User: What chemical problem does this site on indolepyruvate oxidoreductase subunit beta, from Desulfobacterales, pose for a nanobody?

Target: MLPHDPLNIIISGVGGQGNILASDLLSRTFCEQGWHISVGETYGATQRGGSVVSHLRLSRRHAYGPLIPLGEAHILIGFEPLEVLRILREYGHADVRVVMNDRPLPPLEALQGQSAYPSLDALKAAIGGMSRQLVVVPGTRLAQEAGNAQAQNVVMVGAFAGLGWIPLEKGAYLQPIEGLFSGTKLAVNRKAFELGYQAGQRQ

Starting nanobody: QVQLVESGGGLVQAGGSLRLSCAASGFTITNAVPAWYRQAPGKEREWVAAIYGREGNTKYADSVKGRFTISRDNAKNTVYLQMNSLKPEDTAVYYCYVLDDREYWGQGTQVTVSA

Structure prediction before any mutation:
């Protein structure tokens, strides 16, 4: 059962974090439930190397437009903490639920000691104050344990699944992973999902 | 050029009140996260209060809850801290803080509460 109808899910990150794959995996999962799924992507020109935002709108009754209205996100899956804050300012409200990766991707200037990037503690405090729930996952570290740091997107899909915000069985989320990957890639992505799932369940 | 300028500090007797102001220029506070921090002599800077989100939800440190009120005036691009029932332990330099795509800090304003 959907906790909202339409249910508005955002996946956010910066370029190279695998936003599109995560959107595809979740879309396939939800489509198999017989729900109407509308998917849209928006891209921002930023000083940080480009925002990537996937909009997923789920409904048991209607196909909705592909973009979520401002202030109407229910769930945010975030790969980069500053992007989570930015997305919440536009799309969030006090009842939004957030699961996010704990690894900042600061611009080069910040890495060289010219930092404008906020501390992770400041970001957690702000995001937590703007949301009903904030879950922070060591997604990049768990992806490394699975065999590929770039699989942090799949770890985050697993963490979302493990949180149980949508009451679907684990296998519903695994099915698209098993359909899209083979060989070593499947082994790594299955492990990434599993580590994320366990992290989500411990919440 | 981004600036946060605090005002309204001073000396006050215990039980009194002060209102701090923080005027922002060079950016708009409407979608940012304004907060107040304070630093007493010999102690680490500590969070006092913040306003979160478009809806303006407020949160406070336990030590000031019920006595202090944070607010903002978006038209004036200004953040306020109303401090009532002041105690000597509230003596500190108070810093305006705003989180946007960066952290911005004011220079601080001294609040001294005498017994």

Reply: Its helices and loops mix leucines, alanines and glycines with arginines, so a binder must cover nonpolar surface while satisfying charges and exposed backbone. All structures and binding effects here are computed, not measured, and may be mistaken. Numbering is sequential along each chain, with no antibody scheme. Each mutant is compared with the template, the best design so far.

User: Binder V33, in CDR1, rests against target A126. Would you expect V33F to help engagement?

Reply: No, it should hinder engagement. No reliable binding mode emerges, perhaps because the ring needs too much room.

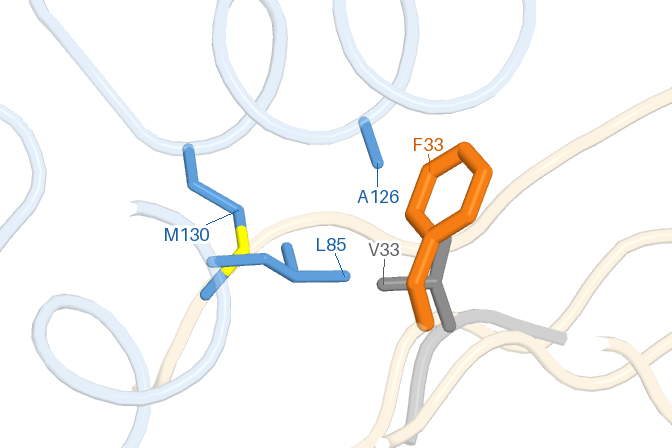
V33F near target L85, A126 and M130, with the old side chain gray, the new orange and target residues blue. The close-ups each come from a single predicted structure, whose polar contacts are dashed; some don't hold up in repeat predictions, and the text doesn't count them.

User: Binder L99, in CDR3, contacts target L85 and P118. Does L99I impair binding?

Reply: No, predicted binding improves greatly, making this the template. I99 keeps both contacts and adds target A122 and L123, so branching nearer the backbone probably suits this nonpolar patch. Binder N31 and V33 gain packing against target R89 and M130, respectively. Binder Y52 loses target A126, and binder R54 its hydrogen bond to the target's R89 backbone.

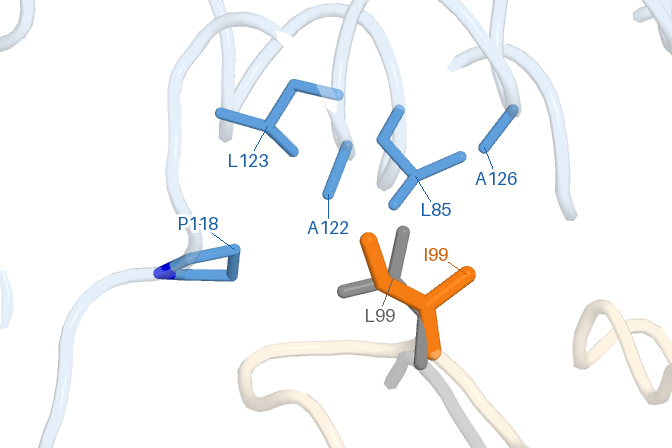
L99I near target L85, P118, A122 and L123.

User: Binder V33 now meets target A126 and M130, while T58 in CDR2 has no lasting contact. Rate V33F/T58A as positive, negative or null for affinity.

Reply: Strongly negative, most likely, with no dependable placement. Phenylalanine may again crowd the helix, but T58A's share is unknown.

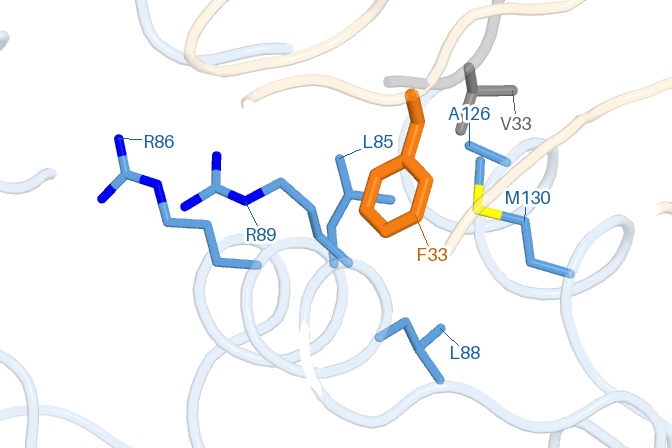
V33F near target L85, A126 and M130.

User: Binder Y52, in CDR2, lies against target G129 and M130, and I99 against L85, P118, A122 and L123. With Y52N/I99V, should we expect improvement?

Reply: No, expect a steep decline and an uncertain pose. Both edits remove nonpolar surface, so either could be responsible.

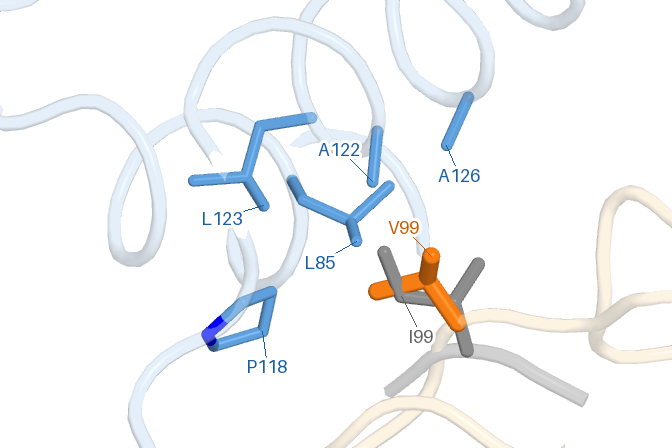
I99V near target L85, P118 and A122.

User: Would you expect Y52L/D100A to help? Besides Y52's contacts with target G129 and M130, CDR3's D100 grazes target L82, L85, R89 and P118.

Reply: No, it should hinder engagement badly, leaving no settled pose. Losing the ring or the negative charge near target R89 could explain it.

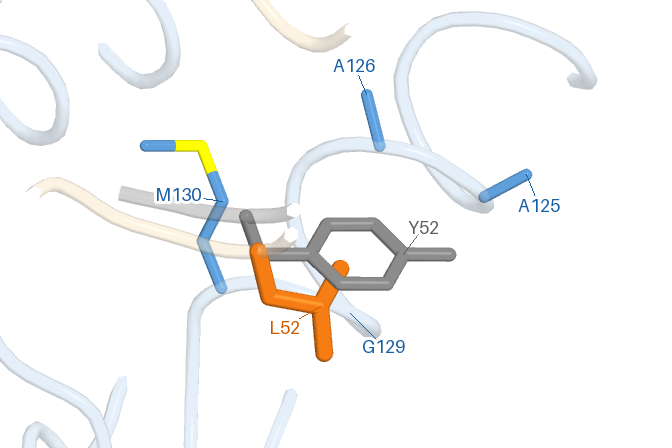
Y52L overlaid on the template's pose, near target G129 and M130.

User: Binder G53, in CDR2, just brushes target M130. Does G53S impair binding?

Reply: Yes, predicted binding is severely impaired, with no clear docking. That faint contact explains little; the loop may need glycine's flexibility or small size.

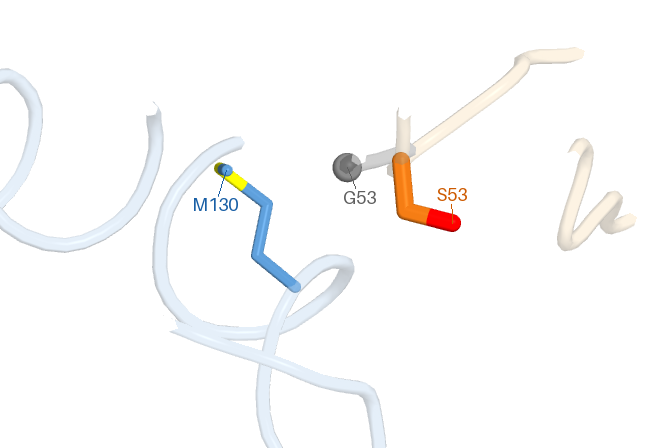
G53S overlaid on the template's pose, near target M130.

User: Binder T30, in CDR1, grazes target R89, and V33 contacts A126 and M130. How would you rate T30S/V33F?

Reply: Strongly negative, most likely, and the complex is ill defined. Crowding by phenylalanine remains plausible, though serine may contribute.

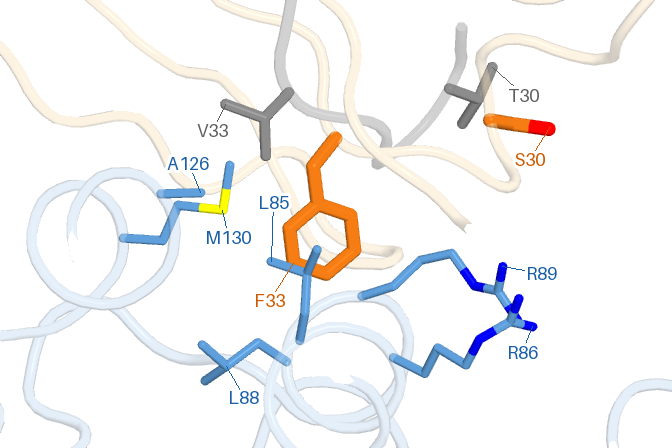
T30S/V33F near target R89, A126 and M130.

User: Binder R54, in CDR2, skims target L70, G71, R89, E90 and G92, while Y52 covers G129 and M130. Should Y52D/R54W improve the binder?

Reply: No, expect a large decline, without a trustworthy pose. A charge beside methionine could be costly, as could added bulk at 54.

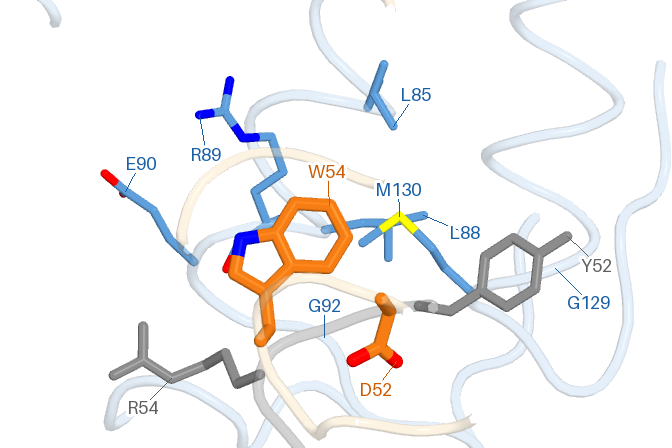
Y52D/R54W overlaid on the template's pose, near target R89, G129 and M130.

User: Would you expect R54K/I99Y to help, given R54's light contacts around target R89 and I99's seat by L85 and P118?

Reply: No, it should greatly weaken engagement, and no placement is convincing. Tyrosine may overfill the patch, although the edits aren't separated here.

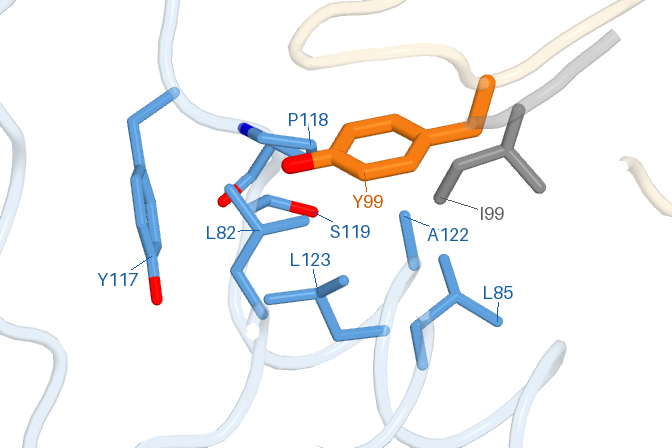
I99Y overlaid on the template's pose, near target L85, P118 and A122.

User: Binder D100 sits loosely by target L85 and R89. Does D100Y impair binding?

Reply: Yes, predicted binding falls sharply, with no firm pose. Aspartate forms a salt bridge with target R89 in the starting design, so its charge may still matter.

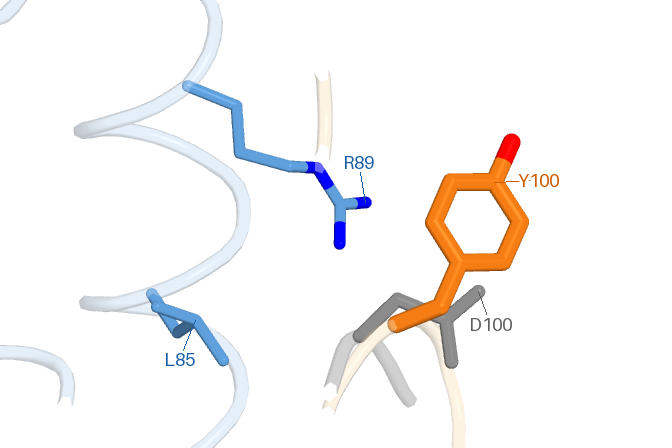
D100Y near target L85 and R89.

User: Binder E55, in CDR2, leans on target H93 and hydrogen-bonds to the A94 backbone. Rate E55F for affinity.

Reply: Strongly negative, most likely, with the docking unresolved. Phenylalanine's side chain cannot make that hydrogen bond, a plausible cause.

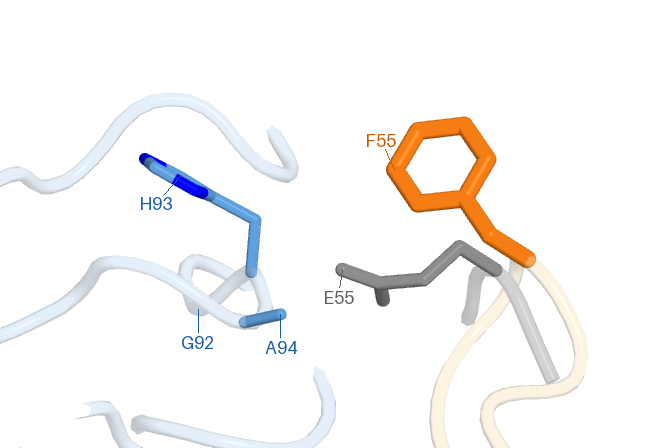
E55F overlaid on the template's pose, near target H93 and A94.

User: In CDR3, Y97 brushes target A122, and R102 brushes S115, A116 and P118. If we introduced Y97S/R102L, should we expect improvement?

Reply: No, expect a large drop and no reliable pose. Such marginal contacts don't explain it.

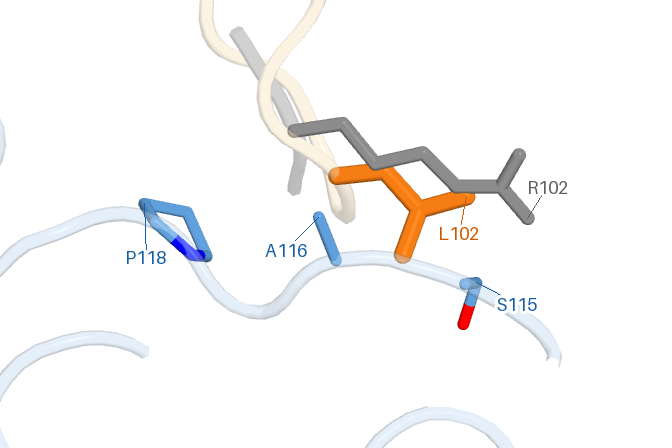
R102L near target S115, A116 and P118.

User: Binder Y52 contacts target G129 and M130, and I99 the patch around L85. Would you expect Y52F/I99F to help?

Reply: No, it should hinder engagement considerably, leaving the pose doubtful. A ring at 99 may fit poorly, but the lost hydroxyl at 52 could also count.

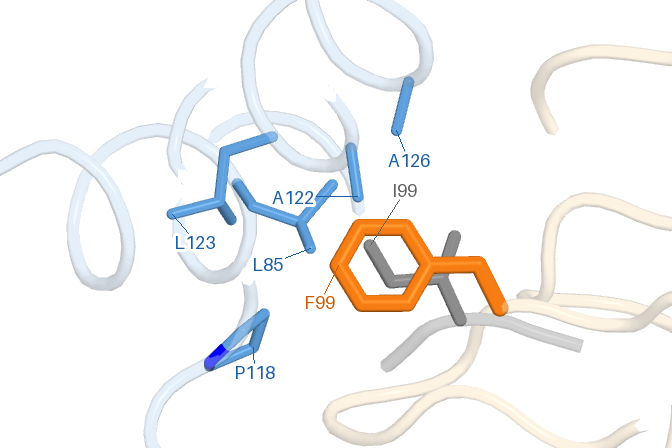
I99F near target L85, P118 and A122.

User: Does T30S alone impair binding, given threonine's glancing contact with target R89?

Reply: Yes, binding is predicted to weaken. S30 has no persistent contact. Binder N31 loses packing against target R89 and E55 against H93, while binder K59 gains target G129. Threonine's methyl may help position CDR1.

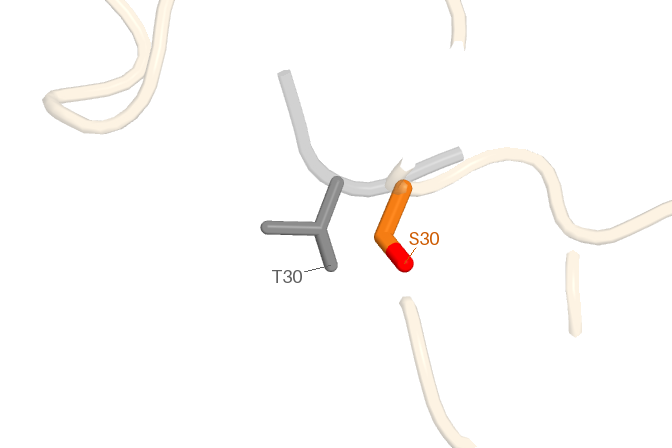
T30S, with no target residue close enough to draw.

User: Rate R102L alone, replacing the arginine that skims target S115, A116 and P118.

Reply: Strongly negative, most likely, with no credible docking. This edit does harm without Y97S, perhaps because this edge suits a long, polar side chain.

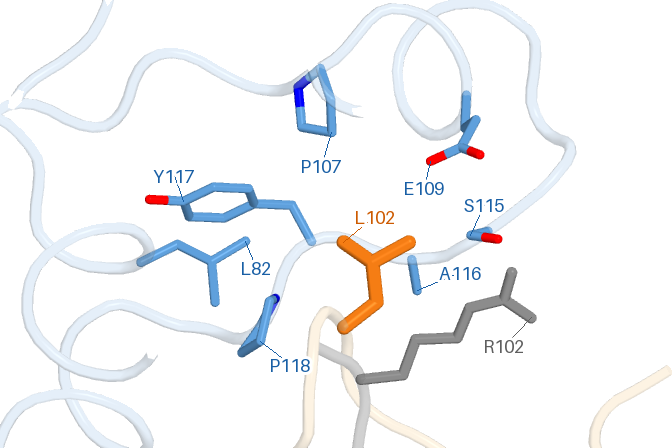
R102L near target S115, A116 and P118.

User: Binder T30 and D100 both lightly touch target R89. Should T30E/D100F improve the binder?

Reply: No, expect a severe decline and an undetermined pose. This fits a need for aspartate at 100, though T30E may share the blame.

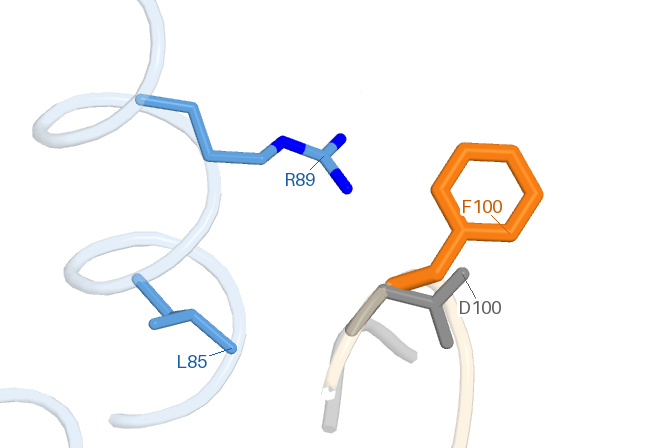
D100F near target L85 and R89.

User: Binder Y52 rests on target G129 and M130, and R54 grazes the stretch around R89. Would you expect Y52W/R54K to help?

Reply: Yes, it should help greatly, and it becomes the template. The pose shifts: W52 contacts target R89, H93, A94 and M130, while K54 has no steady partner. Binder V33 gains target R89, framework W47 gains G129, and N57 hydrogen-bonds to the G92 backbone. Binder N31, E55 and E103 lose packing against target R89, H93 and P118, respectively. The broad indole plausibly bridges helix and loop, but neither edit is tested alone.

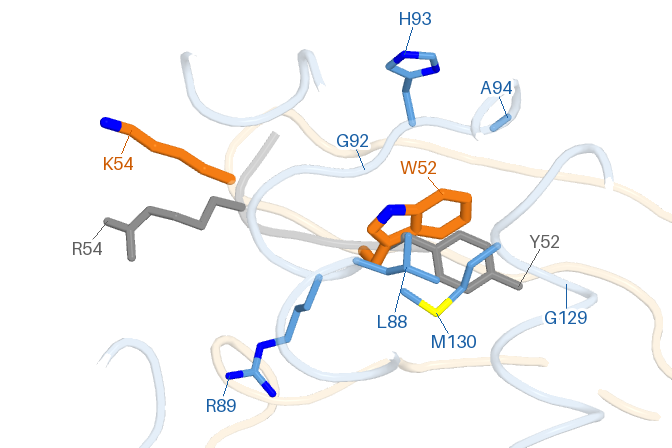
Y52W/R54K with the old binder overlaid on the new pose, near target R89, H93, A94 and M130.

User: Which design comes out best?

Reply: L99I/Y52W/R54K is predicted to bind far better than the start, with moderate confidence in its interface.

Final nanobody: QVQLVESGGGLVQAGGSLRLSCAASGFTITNAVPAWYRQAPGKEREWVAAIWGKEGNTKYADSVKGRFTISRDNAKNTVYLQMNSLKPEDTAVYYCYVIDDREYWGQGTQVTVSA

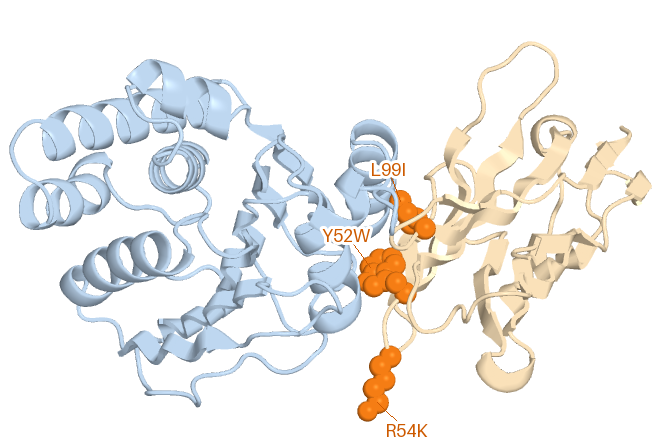
The final complex, with the target pale blue, the binder pale orange and side chains differing from the start as orange spheres.

User: What does this target want from a binder?

Reply: The predictions favor two nonpolar anchors: isoleucine at binder 99 against target L85, P118, A122 and A126, and tryptophan at 52, accompanied by K54, against target R89, H93, A94 and M130. Compact binder V33 also meets target R89 and M130.

Polar contacts surround them. Binder D100 forms a salt bridge with target R89, while binder N31, N57, K59 and D101 hydrogen-bond to the target backbone at R89, G92, G128/S131 and Y117, respectively.

The predictions also favor keeping binder T30, G53, E55 and R102, and avoiding aromatic rings at 33, 55 and 100. Rings at 99 and smaller residues at 52 look unfavorable too, though that evidence comes only from paired edits.